The surface this binder covers is helical, and belongs to a truncated MobA family endonuclease relaxase from Streptococcus. Exposed leucines, isoleucines and a valine lie among asparagines, glutamines and charged side chains. The binder is a nanobody, with binding loops CDR1, CDR2 and CDR3.

Target sequence: MIELSNTNKQYQEIKDELVLEIAEIDMKLEETQEKIATLNKMVEVLINLKSEDHETRKLAKYDFAQMNMTESITLDRLNTDILKLQQELGNEINEYEEIARRQDSFVKIINTNKFTVLKFHENALLE

Starting nanobody: EVQLQASGGGFVQPGGSLRLSCAASGYILRYFNVGWFRQAPGKEREFVSAIFSSRSSSTYYADSVKGRFTISRDNSKNTVYLQMNSLRAEDTATYYCAPVFFDINGRPYAPSGYWGQGTQVTVSS

Computed backbone of the complex, before any changes:
Amino acid sequence: MIELSNTNKQYQEIKDELVLEIAEIDMKLEETQEKIATLNKMVEVLINLKSEDHETRKLAKYDFAQMNMTESITLDRLNTDILKLQQELGNEINEYEEIARRQDSFVKIINTNKFTVLKFHENALLE
Amino acid sequence: EVQLQASGGGFVQPGGSLRLSCAASGYILRYFNVGWFRQAPGKEREFVSAIFSSRSSSTYYADSVKGRFTISRDNSKNTVYLQMNSLRAEDTATYYCAPVFFDINGRPYAPSGYWGQGTQVTVSS
């Protein structure tokens, strides 16, 4: 009884740790996605600055200024940074999937032990 | 491991229409600039169309397909589409989808390691 109760506390603590791990990787994913979105917008601005359409060029000039872009920002640098961030995103997605898989496996273990604890309590009452 | 799968090809008569689909497993396509490229036998792969990942979903087309092809994105299905209208014999090719990047001159390309299986489009009488 007491040993099973302590085991349930240990399982709950592990479950809480897994929730924190998922929250941390969710924050990393969001941060990486925001960086990629910003760099992709910069690429779009640089392409649209050379557009044959006057209104497209005008909007691109506005966006260039609003994003505080400078002449040092080039498509080559953006391509390099985007590729690096895309690799980081892939790694973070794999990490998220691994943590999610471990969490699912741990929930199954907890449910199995919960059933054992309930059955043990039931047997003790019959005595 | 990322896989980009192009599908929806087939045989059509000149003037016909087809819609191609690009789907990925292991990637969330809305965070990538995605493009269509094509290759006819004996020719090099050439750019067809791209859609930017930005909220505006800006699009870019090769001159040979402007006004006939429309690229679009459905984030709920993690899929990019290429609607091809008014098809011509010169559109006959294997079509591929890939992440798209832009060289120093602003010309679209895809890294060589990202070419998956393509889908055949054949336009003939």
């Amino acid at each position: 009884m007491i040993e099973l109760s302590n085991t349930n506390k240990q399982y709950q603590e592990i479950k809480d740790e897994l929730v924190l791990e998922i929250a941390e990787i969710d924050m990393k994913l969001e941060e990486t996605q925001e960086k990629i979105a910003t760099l992709n917008k910069m690429v779009e601005v640089l392409i649209n600055l050379k557009s044959e359409d006057h209104e497209t060029r005008k909007l691109a000039k506005y966006d260039f200024a609003q994003m505080n872009m400078t002449e040092s920002i080039t498509l080559d640098r953006l391509n390099t940074d985007i590729l690096k961030l895309q690799q980081e995103l892939g790694n973070e997605i794999n990490e998220y999937e691994e943590i999610a898989r471990r969490q699912d496996s741990f929930v199954k273990i907890i449910n199995t032990n919960k059933f054992t604890v309930l059955k043990f309590h039931e047997n003790a009452l019959l005595e | 491991e990322v896989q980009l799968q192009a599908s929806g090809g087939g045989f059509v008569q000149p003037g016909g229409s087809l819609r191609l689909s690009c789907a990925a497993s292991g990637y969330i396509l809305r965070y990538f600039n995605v493009g269509w490229f094509r290759q006819a036998p004996g020719k090099e792969r050439e750019f067809v169309s791209a859609i930017f990942s930005s909220r505006s979903s800006s699009t870019y087309y090769a001159d040979s397909v402007k006004g006939r092809f429309t690229i679009s994105r459905d984030n709920s299905k993690n899929t990019v589409y290429l609607q091809m209208n008014s098809l011509r014999a010169e559109d006959t090719a294997t079509y591929y989808c890939a992440p798209v990047f832009f060289d120093i001159n602003g010309r679209p390309y895809a890294p060589s390691g990202y070419w998956g299986q393509g889908t055949q489009v054949t336009v003939s009488s």

All structures here, and all verdicts on whether binding rises, falls or holds, are computed rather than measured. Numbering is sequential along each chain, not by an antibody scheme. Each step makes one or more swaps in the incumbent, the best design so far, which only a better predicted binder replaces.

Step 1, Phe101Leu in CDR3, is predicted to improve binding and is kept. Leucine lies against target Asn79, Ile82 and Leu83, as the ring did. Elsewhere, binder Tyr27 gains contact with target Leu89 and binder Ile28 with target Gln33, while links to target Asn40 and Leu75 are lost. The smaller hydrophobic side chain may let the loops settle differently.

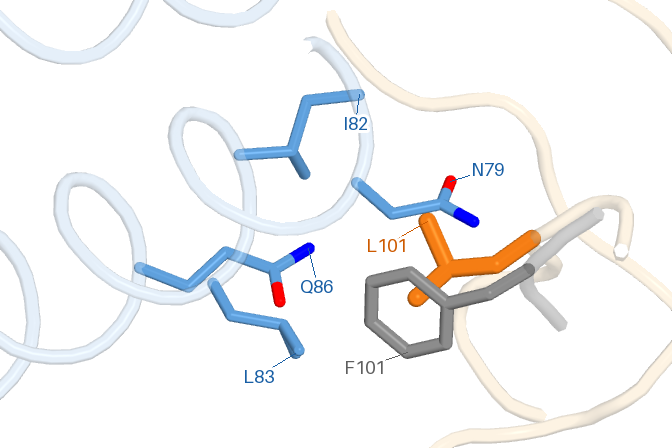
Phe101Leu, with the old side chain gray, the new one orange, and target Asn79, Ile82, Leu83 and Gln86 blue. The close-ups each come from a single predicted structure, whose polar contacts are dashed; the text counts only contacts that most of the models share.

Step 2 combines Tyr31Gln, Phe32Ser and Asn33His in CDR1, giving a poorer predicted binder. In the incumbent, Tyr31 covers target Gln33, Glu34 and Ala37, the phenylalanine meets target Ile36, Gln86 and Leu89, and the asparagine touches target Asn40. The variant cannot be placed reliably. Lost aromatic packing is a plausible cause, but no swap is isolated.

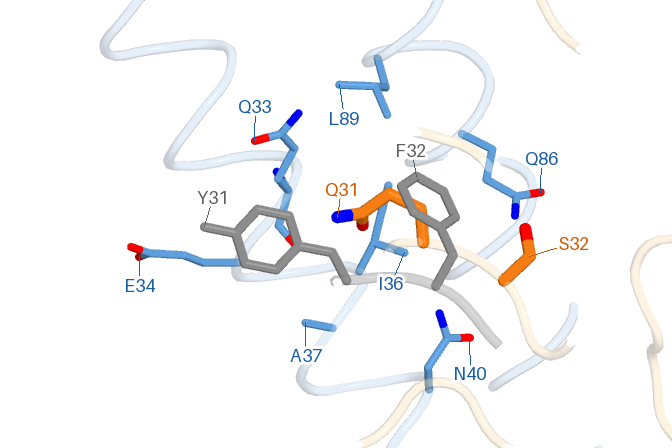
Tyr31Gln and Phe32Ser near target Gln33, Ile36, Asn40 and Leu89.

Step 3, Tyr31Lys alone, is strongly disfavored by the calculation. A flexible, charged chain replaces the ring over target Gln33 and Ala37, and no dependable binding arrangement emerges. Lysine may offer this helix too little packing surface.

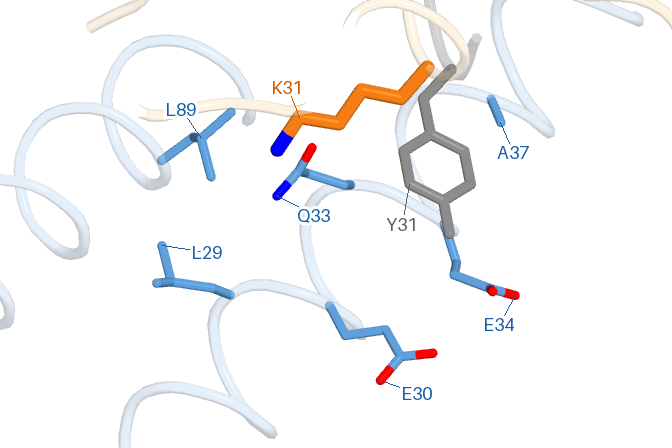
Tyr31Lys overlaid on the earlier pose, near target Glu30, Gln33, Glu34 and Ala37.

Step 4, Phe102Tyr in CDR3, is predicted to impair binding severely. The phenylalanine rests on target Val43 and Ile47, with its backbone hydrogen-bonded to target Asn79. The variant's placement is uncertain, but burying a hydroxyl in this greasy patch would probably be costly.

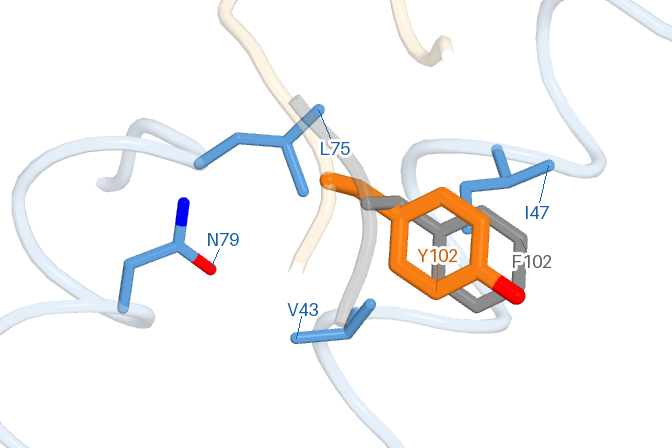
Phe102Tyr with target Val43, Ile47, Leu75 and Asn79.

Step 5 joins Tyr27Phe, Tyr31Thr and Pro111Ile, and is predicted to be harmful. Besides the ring at binder position 31, this alters CDR1's contact with target Leu89 and Ile93 and CDR3's proline against target Leu83. With no trustworthy model of the complex, the loss cannot be apportioned.

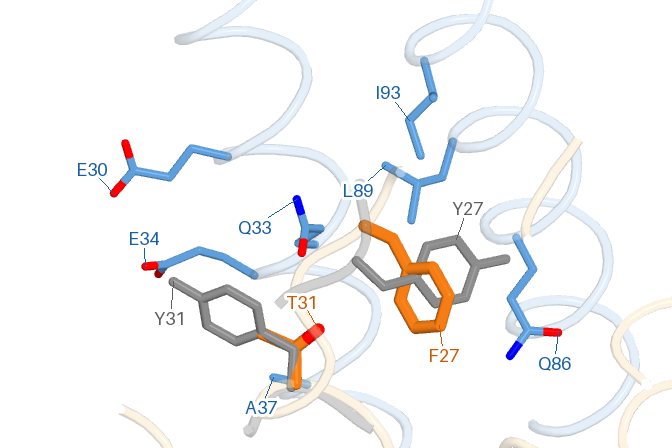
Tyr31Thr and Tyr27Phe on the earlier pose, near target Gln33, Ala37, Leu89 and Ile93.

Step 6, Ser53Trp in CDR2, yields a much poorer predicted binder. Serine only grazes target Ala37, Asn40 and Lys41, yet the tryptophan variant finds no convincing fit. Light contact need not mean spare room, and the bulky ring may crowd the helix.

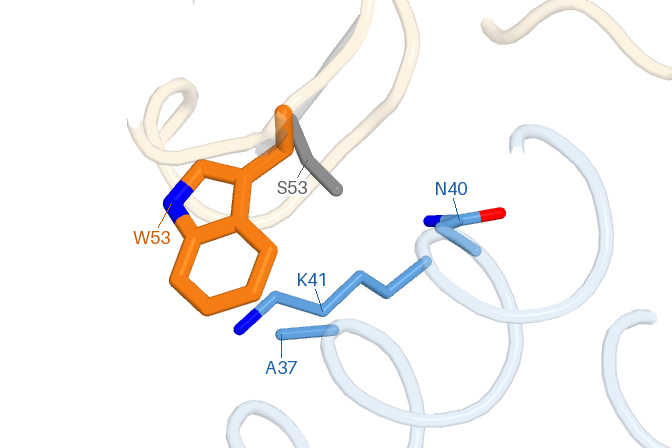
Ser53Trp on the earlier pose, beside target Ala37, Asn40 and Lys41.

Step 7, Ile28Gln in CDR1, is favored by the calculation and joins the incumbent. The backbone hydrogen bond to target Gln33 survives, packing against that residue fades, and binder Val2, in the framework, gains contact with target Leu89. This position seems to work through its backbone, leaving the side chain free to be polar.

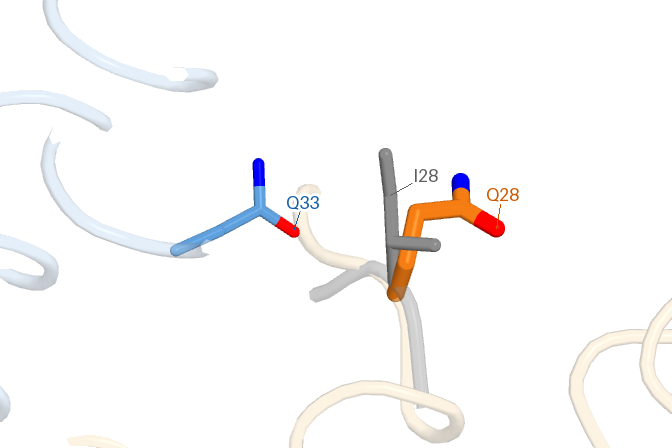
Ile28Gln beside target Gln33.

Step 8, Phe52Leu in CDR2, is predicted to be harmless but no real gain, so phenylalanine stays. The ring touches target Glu44 and Ile47, whereas leucine keeps only the glutamate. The longer reach appears dispensable.

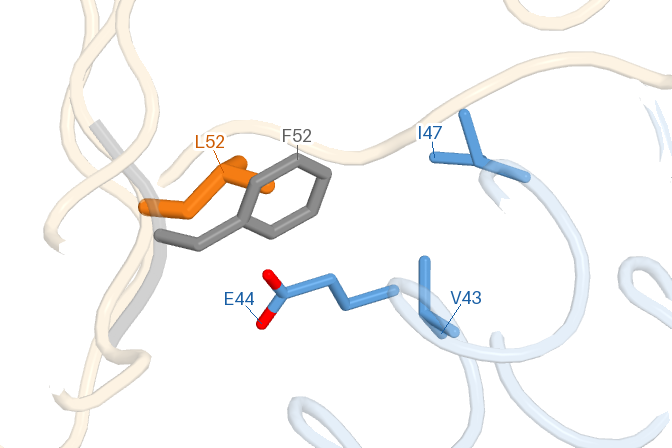
Phe52Leu with target Val43, Glu44 and Ile47.

Step 9, Ser53Arg, is predicted to be very harmful. Where serine skims target Ala37, Asn40 and Lys41, arginine leaves the complex without a reliable model. Repulsion from the lysine is possible, but bulk would also explain the tryptophan result.

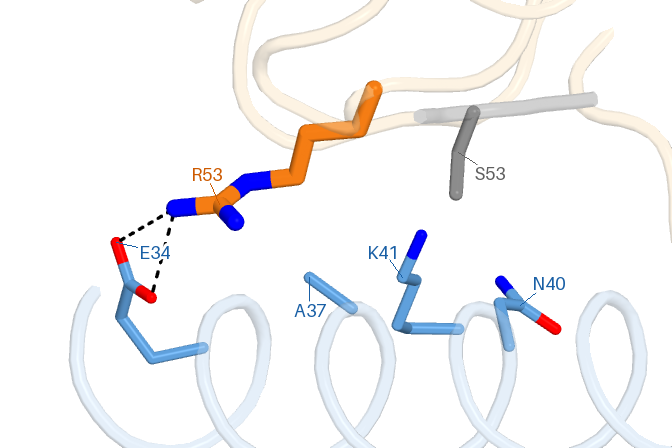
Ser53Arg with target Glu34, Ala37, Asn40 and Lys41.

Step 10, Ser53Asp, is heavily disfavored by the calculation. Aspartate merely brushes target Ala37. Binder Arg55 gains a salt bridge to target Glu34 and binder Ser56 a hydrogen bond to target Glu44, but packing contacts with target Gln86 and Ile47 are lost. Since both charges fare badly, the position probably needs something small and neutral.

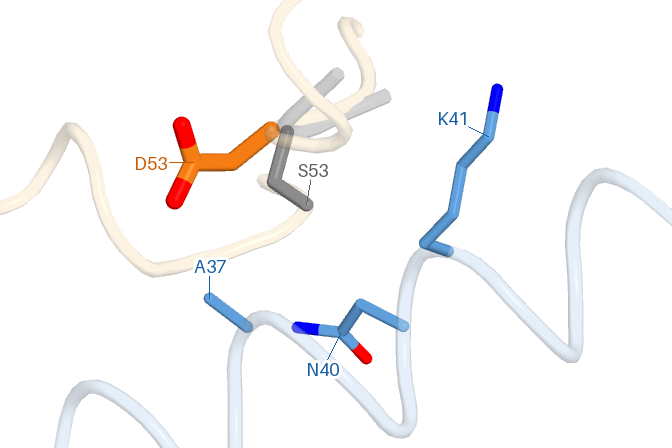
Ser53Asp with target Ala37, Asn40 and Lys41.

Step 11, Ile104Ala in CDR3, makes a better predicted binder and is carried forward. Both side chains sit at the fringe of target Leu75 and Asp76, so the contacts do not explain the gain.

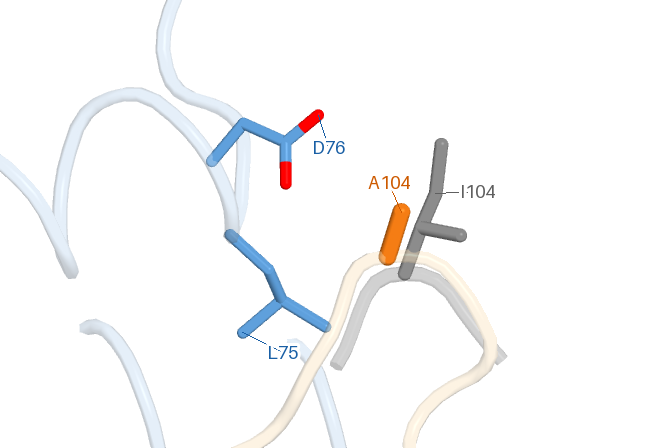
Ile104Ala near target Leu75 and Asp76.

Step 12, Tyr31Glu, is predicted to impair binding. The incumbent's tyrosine now hydrogen-bonds to target Glu30. Glutamate loses that bond and the packing against target Gln33, while keeping contact with target Ala37 and the backbone bond to target Asn40. Placing one acid near another probably adds repulsion.

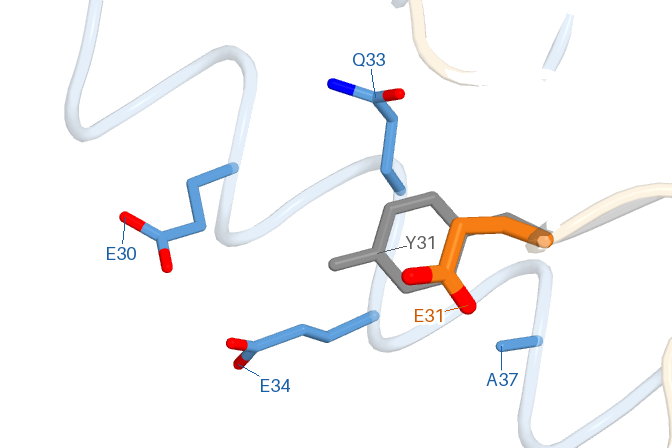
Tyr31Glu with target Glu30, Gln33, Glu34 and Ala37.

Step 13 combines Tyr31Arg with Arg55Pro and Ser56Asn in CDR2; the set is predicted to be helpful and is kept. Arginine forms a salt bridge with target Glu30 while preserving the packing against target Gln33 and Ala37 and the backbone bond to target Asn40. Given lysine's result, charge alone seems insufficient, and arginine's flat tip may stand in better for a ring.

Binder Asn56 hydrogen-bonds to target Asp63, where serine only skirted target Glu44. Binder position 55 makes no lasting contact before or after. Binder Asn33 gains a hydrogen bond to target Asn40, and binder Ser58 takes over from Ser54 in bonding to target Glu44. No single swap can claim the improvement.

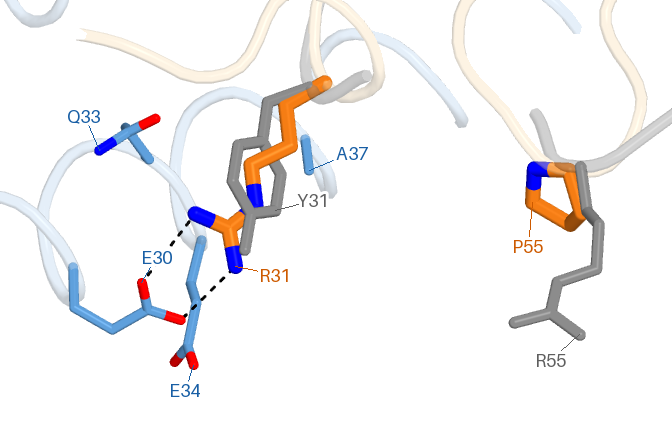
Tyr31Arg and Arg55Pro with target Glu30, Gln33, Glu34 and Ala37.

Step 14, with Arg31Thr, Phe32Tyr and Phe102Asp, produces a far poorer predicted binder. The nanobody sits differently: threonine meets target Gln86 and Leu89 in place of arginine's partners, and tyrosine shifts toward target Leu83 and Gln87. Aspartate retains the backbone bond to target Asn79 but gives up target Val43, Ile47 and Leu75, a patch ill suited to charge. Any of the swaps may contribute.

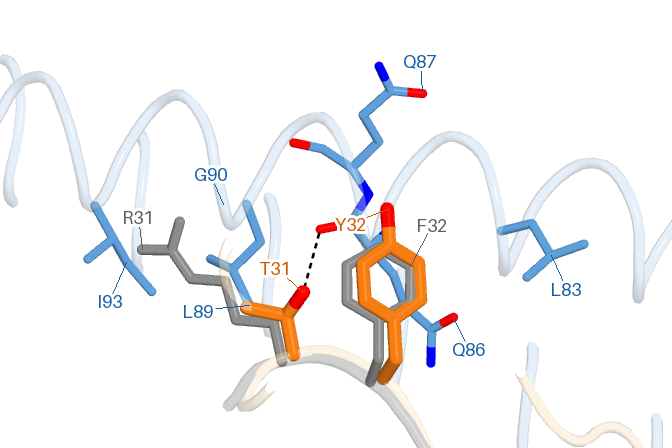
Arg31Thr and Phe32Tyr near target Leu83, Gln86, Gln87 and Leu89, with the old binder laid onto the new pose.

Step 15, Tyr27His, is predicted to impair binding greatly. Tyrosine lies across target Leu89 and Ile93, while the smaller, more polar histidine holds no steady contact. Binder Gln28 also loses its backbone bond and binder Arg31 its salt bridge. Despite new contacts at target Asn48 and Asn79, CDR1 seems to have lost an anchor.

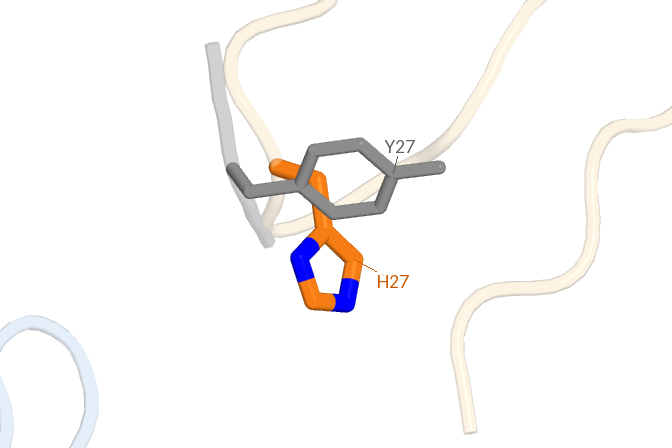
Tyr27His, with the old binder laid onto the new pose.

Step 16 brings Phe32Tyr, Ser57Trp and Leu101Pro together, and the calculation strongly disfavors them. No credible complex results, so the cause is open. The swaps add a hydroxyl near target Ile36 and Leu89, put bulk beside target Glu44, and replace the leucine on target Ile82 and Leu83 with a residue that constrains the backbone.

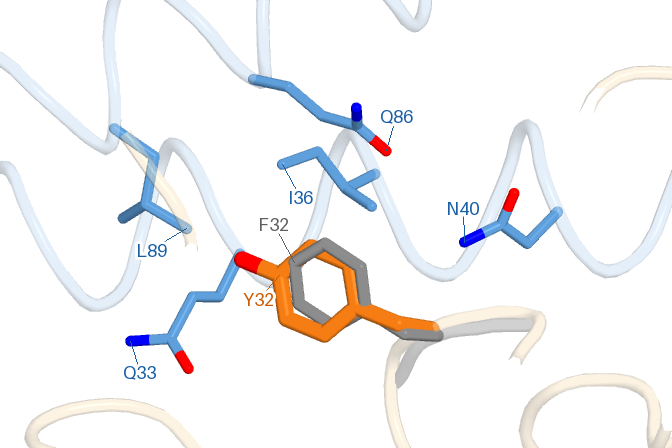
Phe32Tyr on the earlier pose, near target Ile36, Gln86 and Leu89.

Step 17, Asn33Asp, is predicted to be harmful. The binder's asparagine hydrogen-bonds to both backbone and side chain of target Asn40. Aspartate still touches that residue but loses the bonds, probably because its carboxylate cannot donate a hydrogen as the amide does.

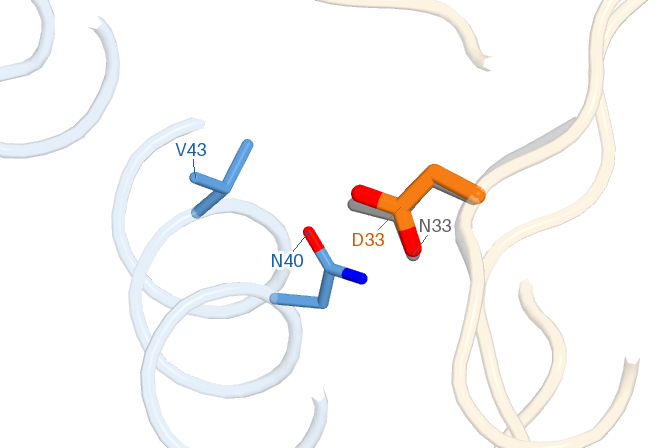
Asn33Asp with target Asn40 and Val43.

Step 18, with Tyr27Arg, Gln28Asp and Gly106Ser, is a much poorer predicted binder. Arginine trades the ring's packing for glancing contact with target Ile93 and Tyr96, and aspartate loses the backbone bond to target Gln33. Serine, like glycine, scarcely reaches target Ile47 and Leu75. Contacts with target Asp63 and Leu83 also lapse. The result echoes Tyr27His, though the swaps cannot be separated.

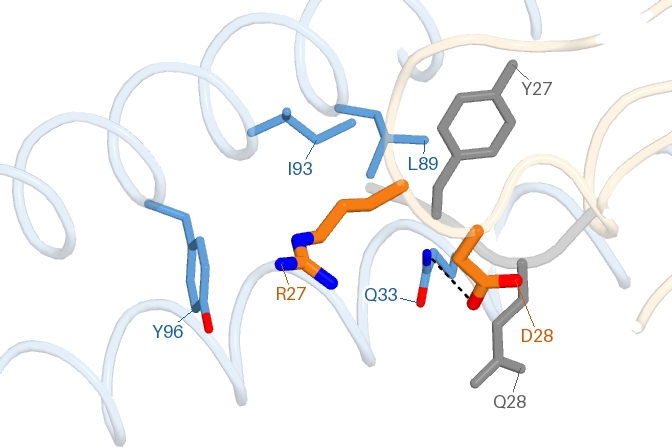
Tyr27Arg and Gln28Asp with target Gln33, Leu89, Ile93 and Tyr96.

The best design overall is the incumbent from step 13, a far better predicted binder than the start, with a confidently modelled interface. It carries Ile28Gln, Tyr31Arg, Arg55Pro, Ser56Asn, Phe101Leu and Ile104Ala.

Final nanobody: EVQLQASGGGFVQPGGSLRLSCAASGYQLRRFNVGWFRQAPGKEREFVSAIFSSPNSSTYYADSVKGRFTISRDNSKNTVYLQMNSLRAEDTATYYCAPVLFDANGRPYAPSGYWGQGTQVTVSS

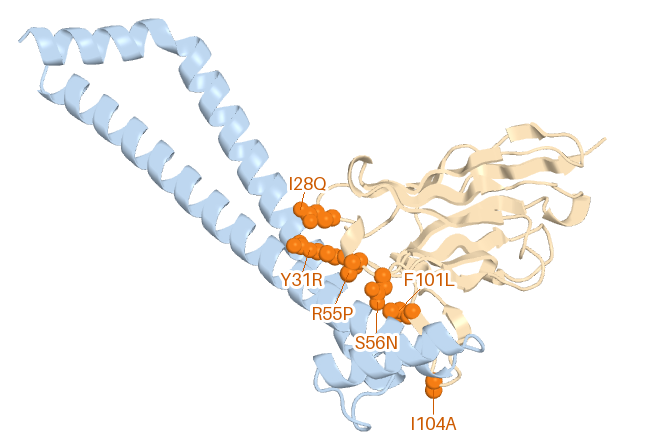
The final complex, target pale blue and binder pale orange, with side chains that differ from the start as orange spheres.

Against this target, the predictions favor hydrophobic cover for the exposed helix faces: binder Tyr27 on target Leu89 and Ile93, binder Phe32 on target Ile36 and Leu89, binder Leu101 on target Ile82 and Leu83, and binder Phe102 on target Val43, Ile47 and Leu75. Alongside these, they favor an amide at binder position 33 for target Asn40, and a side chain at binder position 31 that both packs and bonds to target Glu30, as arginine or tyrosine does. Binder Asn56 and Ser58 add hydrogen bonds whose separate worth is untested.

Elsewhere in the binder, the predictions prefer glutamine at 28 and alanine at 104, and accept phenylalanine or leucine at 52. They argue against bulk or charge at 53, a hydroxyl on the ring at 102, histidine at 27, lysine or glutamate at 31, and aspartate at 33.